# Designing a minibinder for ribosomal protein eS24

The target is small ribosomal subunit protein eS24 from Thermoproteota, possibly a single domain of it.

Target sequence: MNIVLLEQKLGKVGYTSNIAEGVTATVVDEKLNKLLGRLEVIILIDHMTTGTPSRATIRDFVARLYDIDPQLVIVKEILSEFGRGRSKAHIHIYESFERLRLLEPKYILRRHGIQV

Starting binder: QSEEEQEEALRDLYQNQVNEVAVYNEKYEAIEAGFGEGSEPEQIAELDREFLEFERRFDEELERILQ

Structure prediction before any mutation:
């Protein structure tokens, strides 16, 4: 996939979905970084009575929402805001695996099960 | 005129990202090998904070160049 096809995936800001029991995810920001060949997404997660959802759960949700190969999706961090029940996830979606391997640190890649 | 300056600035900015990833990887390897102060989770958390701050500044600079 190239940056033009990734640009066509834009337009999800405001999308809200239940992604697990008691867990609601909302896309709150999208930024296309043409220089680095990636889409940068911020997702707000409400999980009042449950723990923070797993990286895999968020990765799978993003891949399905954007109709993208999950191997191109990197969950950079999941940060709790003002205590429990609410988190913010920072996501990178790459145009290619080559870009992803070049521009993501080895530790982050290992956390996603990507051999380096 | 300004296109040439913009292209050079973008090439430099791209190289800054590649270099910072390499810096992260070297620091991580040192932490994993036991070179550093504090626990490994604390050291990695600090490394992650530094890298995320770099990426925030990267995005600001990219916007400035493309204005």
């Amino acid at each position: 996939m190239n940056i033009v096809l990734l640009e066509q995936k834009l337009g999800k800001v405001g999308y809200t979905s239940n992604i697990a029991e008691g867990v609601t995810a909302t896309v709150v920001d999208e930024k296309l970084n043409k220089l680095l060949g990636r889409l940068e997404v911020i997702i707000l997660i409400d999980h009042m009575t449950t723990g923070t959802p797993s990286r895999a759960t968020i990765r799978d949700f993003v891949a399905r929402l954007y109709d993208i190969d999950p191997q191109l999706v990197i969950v950079k961090e999941i940060l709790s805001e003002f205590g429990r029940g609410r988190s913010k996830a920072h996501i990178h979606i790459y145009e290619s695996f080559e870009r992803l391997r070049l521009l993501e640190p080895k530790y982050i890649l290992r956390r996603h099960g990507i051999q380096v | 005129q300004s296109e040439e300056e913009q292209e050079e600035a973008l090439r430099d900015l791209y190289q800054n990202q590649v270099n910072e990833v390499a810096v992260y990887n070297e620091k991580y390897e040192a932490i994993e090998a036991g070179f550093g102060e504090g626990s490994e989770p604390e050291q990695i958390a600090e490394l992650d904070r530094e890298f995320l701050e770099f990426e925030r500044r990267f995005d600001e600079e990219l916007e400035r160049i493309l204005q």

Every structure and outcome here is computed, and nothing is measured in a lab.

## N25Y

In the binder's first helix, N25 rests against target K106 and hydrogen-bonds to its backbone. Is N25Y worth synthesizing for tighter binding?

Prediction: No, it probably binds far worse. The candidate has no reliable modelled pose, so its contacts cannot be read. A bulky ring is likely a poor substitute for a small amide so close to the target backbone.

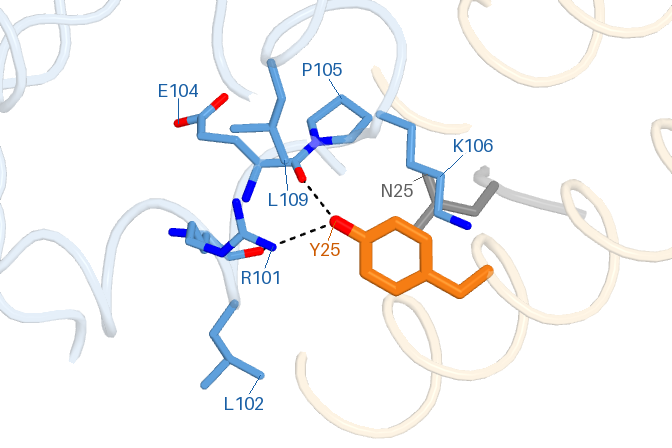
N25Y near target E104, P105 and K106, with the old side chain gray, the new one orange and target residues blue. Throughout, dashed lines are the polar contacts of just the one model drawn; the text goes by what most predictions agree on, which may be fewer bonds.

## D59Y

D59, in the binder's second helix, sits close to another negative charge, target E40. Which binds more strongly, D59Y or the current lead, still the starting design?

Prediction: The current lead. Y59 packs against E40 and hydrogen-bonds to it and to target R38, but binder Y28, I44 and L52 each lose a contact. Those losses may outweigh the relief from repulsion.

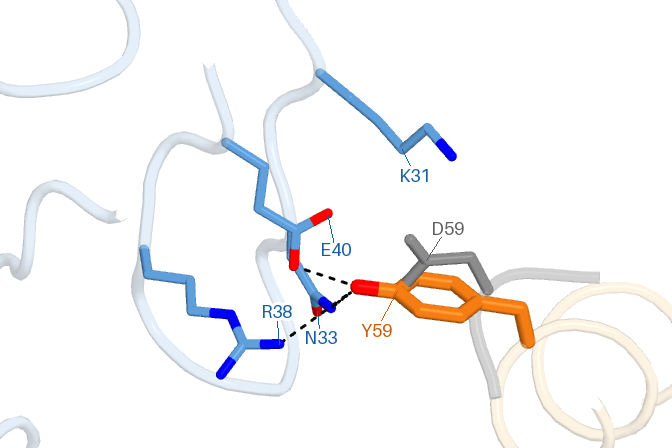
D59Y with target K31, N33, R38 and E40.

## N25L

Leucine is much closer in size to binder N25, the backbone partner of target K106. Should we consider N25L a downgrade?

Prediction: Yes, a large one, again without a trustworthy pose. Leucine cannot hydrogen-bond through its side chain. Together with the tyrosine result, this suggests that the position needs both compact size and a polar group.

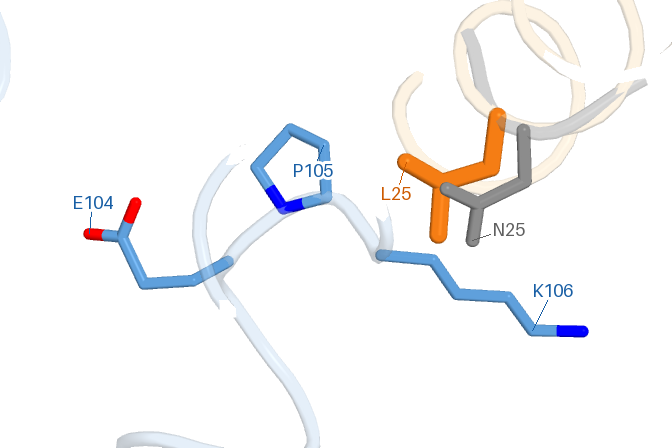
N25L laid onto the earlier design's pose, beside target E104, P105 and K106.

## Y28F

Binder Y28, in the first helix, lies against target Y107 and hydrogen-bonds to R110. Does Y28F merit synthesis?

Prediction: Yes, it likely binds better, and it becomes the current lead. F28 keeps the Y107 contact without the hydrogen bond. Binder V21 gains target P105, binder Y24 moves from Y107 to I108, and binder E29 loses its salt bridge to K106. The ring seems to matter more than the hydroxyl, whose removal may let the helix settle differently.

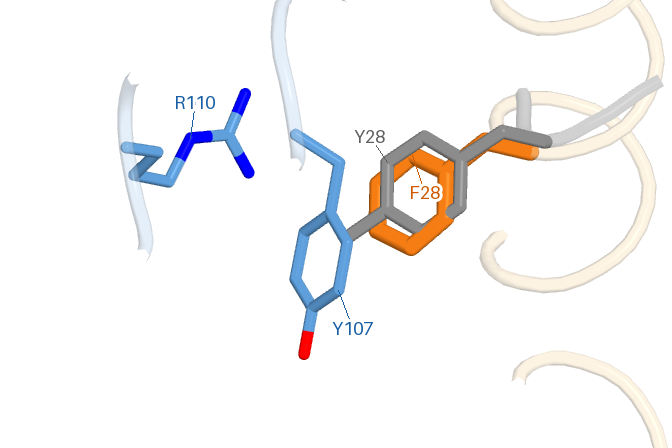
Y28F with target Y107 and R110.

## A22K

A22, in the binder's first helix, has no lasting contact with the target. How does A22K rank against the current lead?

Prediction: The current lead binds more strongly. K22 finds no partner either, while the new V21 and Y24 contacts disappear and the E29 salt bridge returns. The effect is presumably indirect, perhaps because alanine supports a helix especially well.

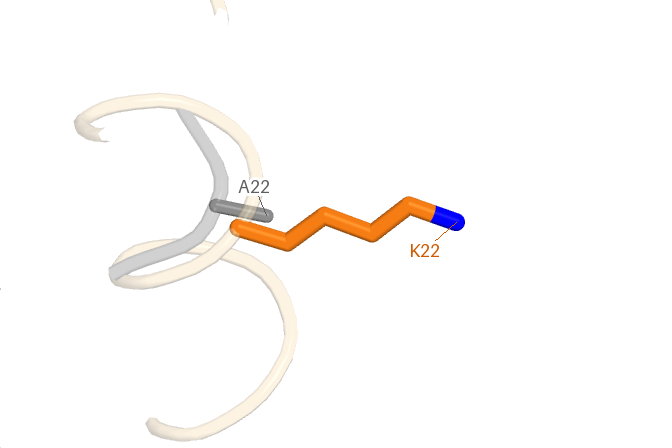
A22K, with no target residue close enough to draw.

## E63D

Late in the second helix, binder E63 forms a salt bridge with target K31. Is shortening it with E63D a step down?

Prediction: No, essentially a lateral move, and the lead stays. D63 still pairs with K31, whose flexible side chain can probably accommodate either acid.

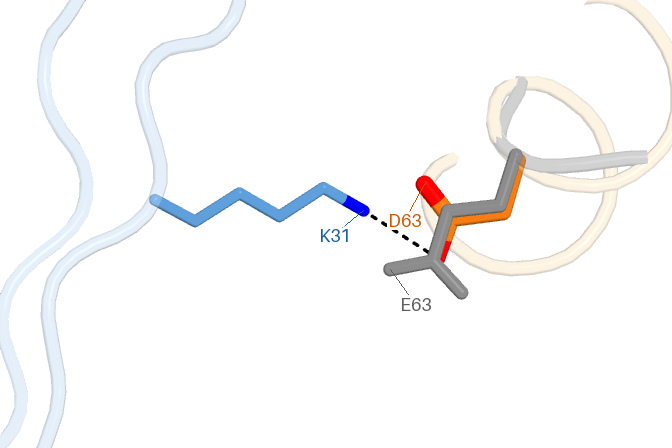
E63D with target K31.

## E55S

Binder E55, midway along the second helix, forms salt bridges with target R38 and K76, though it also lies near target E104. Would E55S be worth making?

Prediction: No, binding looks far weaker. S55 makes no steady contact, and the first helix shifts its contacts too, with binder Q17 losing a hydrogen bond to the target L103 backbone. Serine likely lacks the reach and charge this basic pair favors.

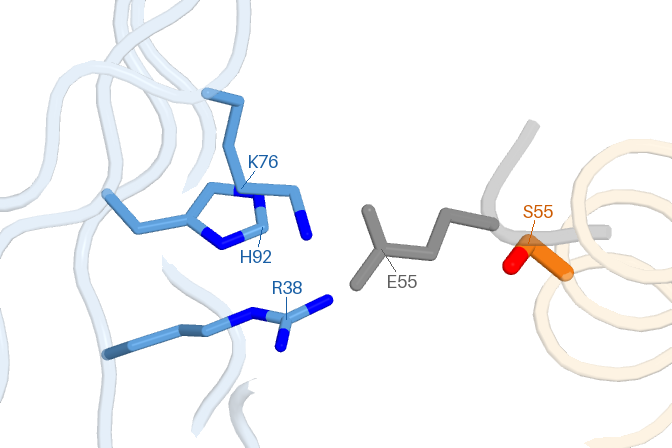
E55S with target R38, K76 and H92.

## L62I

Binder L62, in the second helix, packs against L35 in a target loop. Which holds the target more tightly, L62I or the current lead?

Prediction: The current lead, by a wide margin. I62 still touches L35, but binder Q17, V21 and Y24 lose contacts, as they do with E55S. Isoleucine branches nearer the backbone, which may suit both the helix and the fit around L35 less well.

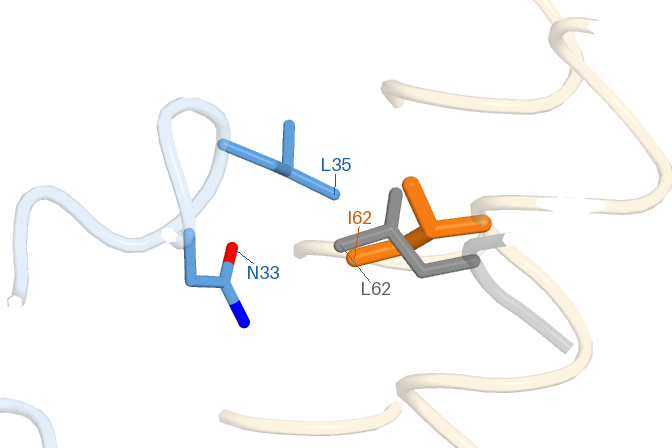
L62I with target N33 and L35.

## D48Y

In the second helix, binder D48 pairs with target R111. Should D48Y count as a downgrade?

Prediction: No, it is about level, and the lead is unchanged. Y48 gives up the salt bridge, but packs against target K76, Y107 and I108 and hydrogen-bonds to the K76 backbone. The new contacts plausibly just repay what is lost here and along the first helix.

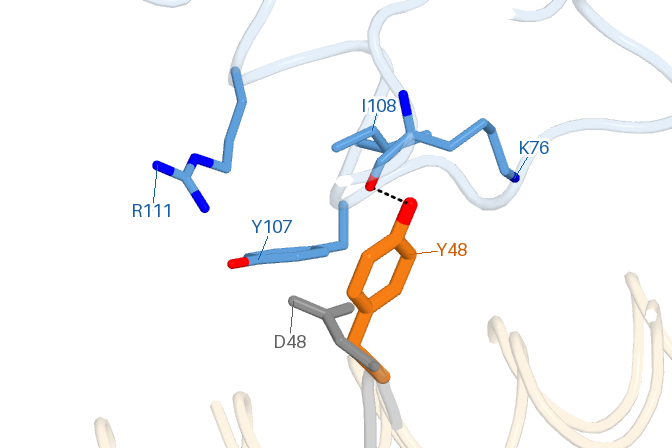
D48Y with target K76, Y107, I108 and R111.

## R56N

Binder R56, also in the second helix, makes a salt bridge with target E77. If we want tighter binding, is R56N worth synthesizing?

Prediction: No, it probably binds much worse. N56 has no stable partner, and the same Q17, V21 and Y24 contacts go. Asparagine's weak preference for helices may contribute, and this mutation alone cannot tell us whether the charge matters.

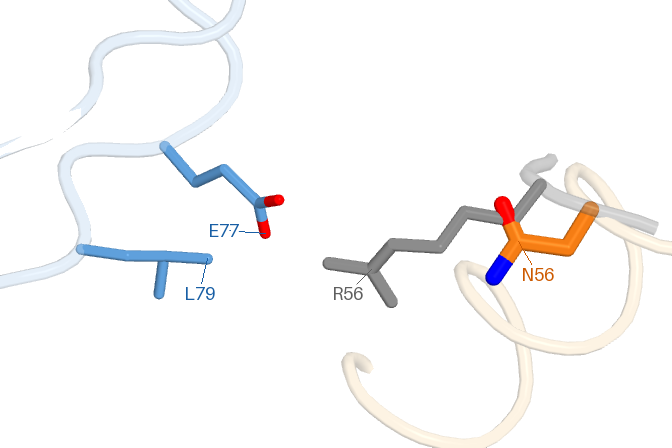
R56N with target E77 and L79.

## Y14F

In the first helix, binder Y14 covers target L35 and L36. Where does Y14F rank beside the current lead?

Prediction: The current lead is the stronger binder. F14 keeps both leucines and adds target R99 and L102, yet those Q17, V21 and Y24 contacts are lost again. The hydroxyl may help position the ring, although the contacts do not establish this.

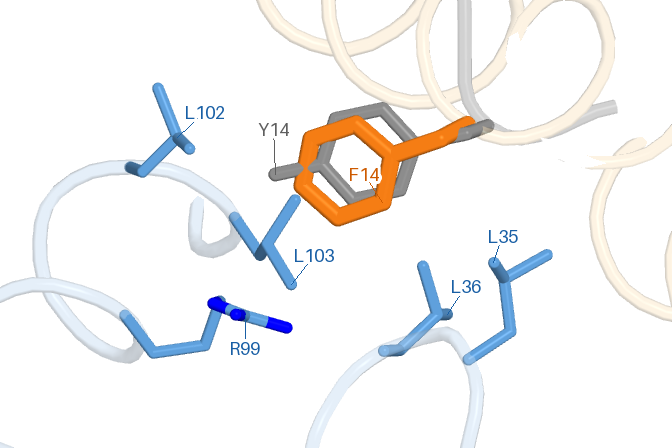
Y14F with target L35, L36, R99, L102 and L103.

## R56L

We return to binder R56 and its salt bridge with target E77. Is R56L a downgrade?

Prediction: No, roughly an even trade, so the lead stays. L56 only grazes target H90, while the backbone of binder R49 picks up a hydrogen bond to E77. The salt bridge thus appears dispensable. Arginine and leucine both favor helices more than asparagine does, which could explain both results here.

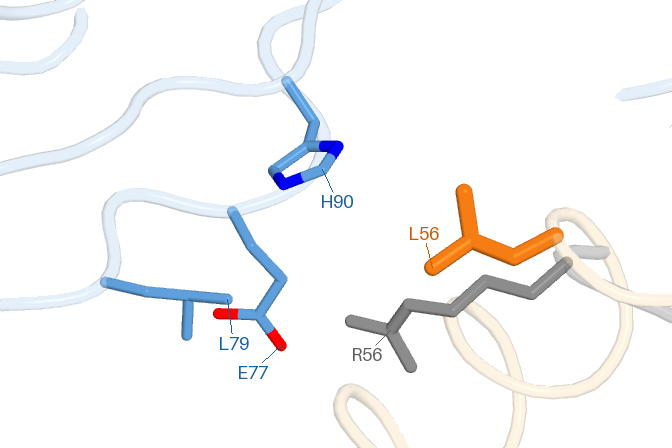
R56L with target E77, L79 and H90.

## F58Y

Binder F58, in the second helix, sits against target L35 and L36. Is there a case for synthesizing F58Y?

Prediction: No, its binding is likely far weaker. Y58 keeps L36 but loses L35, and the familiar Q17, V21 and Y24 contacts go too. A polar hydroxyl is probably hard to accommodate against this greasy loop.

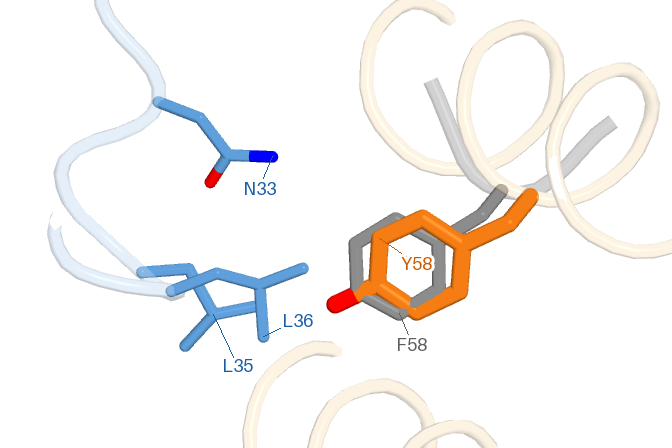
F58Y with target N33, L35 and L36.

## L10P

Early in the first helix, binder L10 also packs against target L35. Which binds better, L10P or the current lead?

Prediction: The current lead. P10 hardly reaches L35, and other contacts are unchanged. Proline offers less hydrophobic reach and lacks the backbone NH a helix needs, so the damage is probably local.

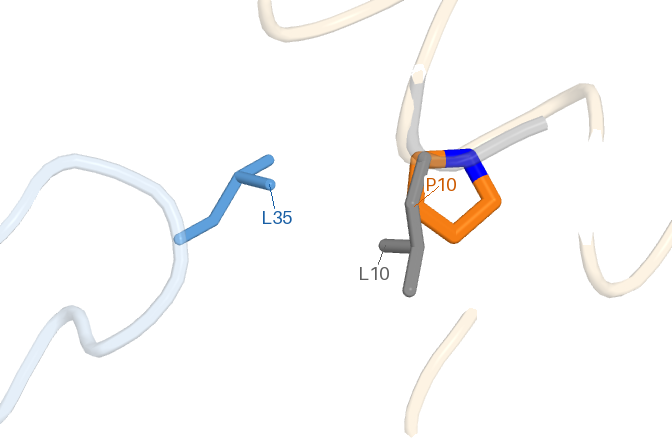
L10P with target L35.

## V21F

Midway along the first helix, binder V21 nestles against target L103 and P105. Should we regard V21F as a step down?

Prediction: Yes, a steep one. No dependable pose emerges, so we have no contacts to inspect. The likeliest inference is that a space suited to valine cannot take an aromatic ring.

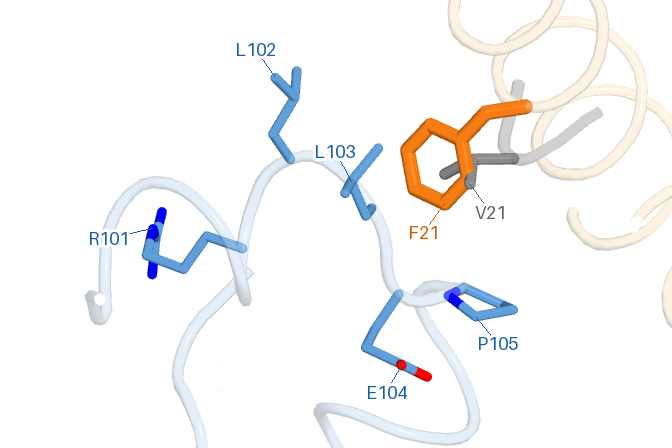
V21F with target R101, L102, L103, E104 and P105.

## E55D

Binder E55 bridges target R38 and K76, and aspartate offers the same charge on a shorter arm. Is E55D worth making?

Prediction: No, it probably binds far worse. D55 keeps both salt bridges, but binder Q17, Y24 and I44 lose contacts, while binder L47 and D48 meet target Y107. Reaching the same partners may pull the binder out of position. Taken with E55S, this suggests that length matters and charge alone is not enough.

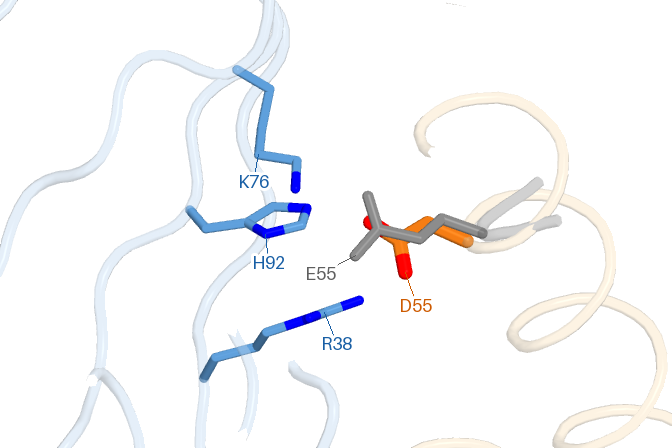
E55D with target R38, K76 and H92.

## P41E

Binder P41, near the start of the second helix, makes no persistent target contact. How does P41E rank against the current lead?

Prediction: The candidate appears stronger and becomes the current lead. E41 has no steady partner either. Binder F28 adds target K106 and R110 and the E29 salt bridge returns, while binder Y24 and I44 lose contacts. Glutamate may adjust the helix start or complement the target's basic residues from a distance, but the contacts leave the cause open.

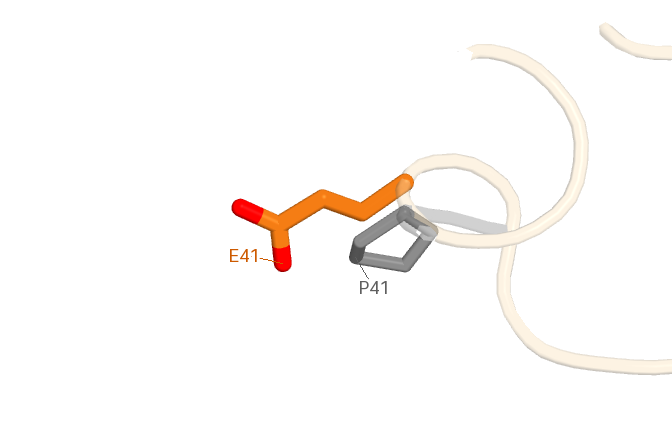
P41E, with no target residue near enough to draw.

## What this target wants

The best design carries Y28F and P41E and is predicted to bind far better than the start.

Final binder: QSEEEQEEALRDLYQNQVNEVAVYNEKFEAIEAGFGEGSEEEQIAELDREFLEFERRFDEELERILQ

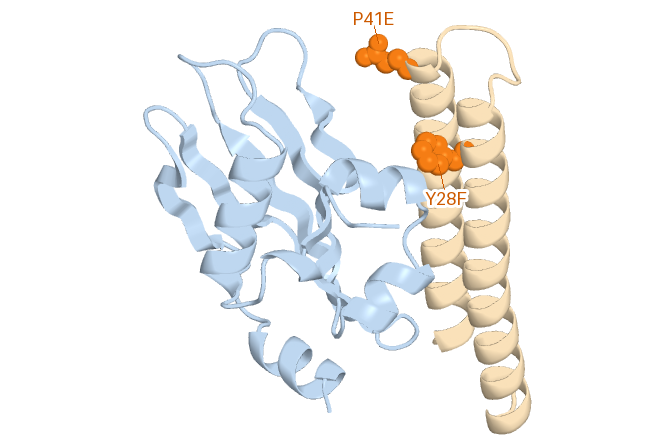
The whole final complex, with the target pale blue, the binder pale orange and side chains that differ from the start as orange spheres.

Around target L35 and L36, the predictions favor a closely fitted hydrophobic cluster of binder L10, L13, Y14, F58 and L62. Prefer leucine at 10 and 62, phenylalanine at 58, and tyrosine at 14, which hydrogen-bonds to target R99 in the final model.

Along target L103 to R110, they favor a small hydrophobic side chain at binder position 21, asparagine at 25 to meet the K106 backbone, and phenylalanine at 28 against Y107. At binder position 55, they favor glutamate's full reach to target R38 and K76. Away from direct contact, alanine at 22 and glutamate at 41 are preferred.

Other charged binder positions look more forgiving: 48 accepts tyrosine, 56 leucine and 63 aspartate, each without a predicted gain. The models argue against bulk at 21 or 25, a nonpolar residue at 25, a shorter side chain at 55, asparagine at 56, tyrosine at 58 or 59, and proline at 10. Added contacts alone are a poor guide, because the predictions appear to depend on how the whole binder sits.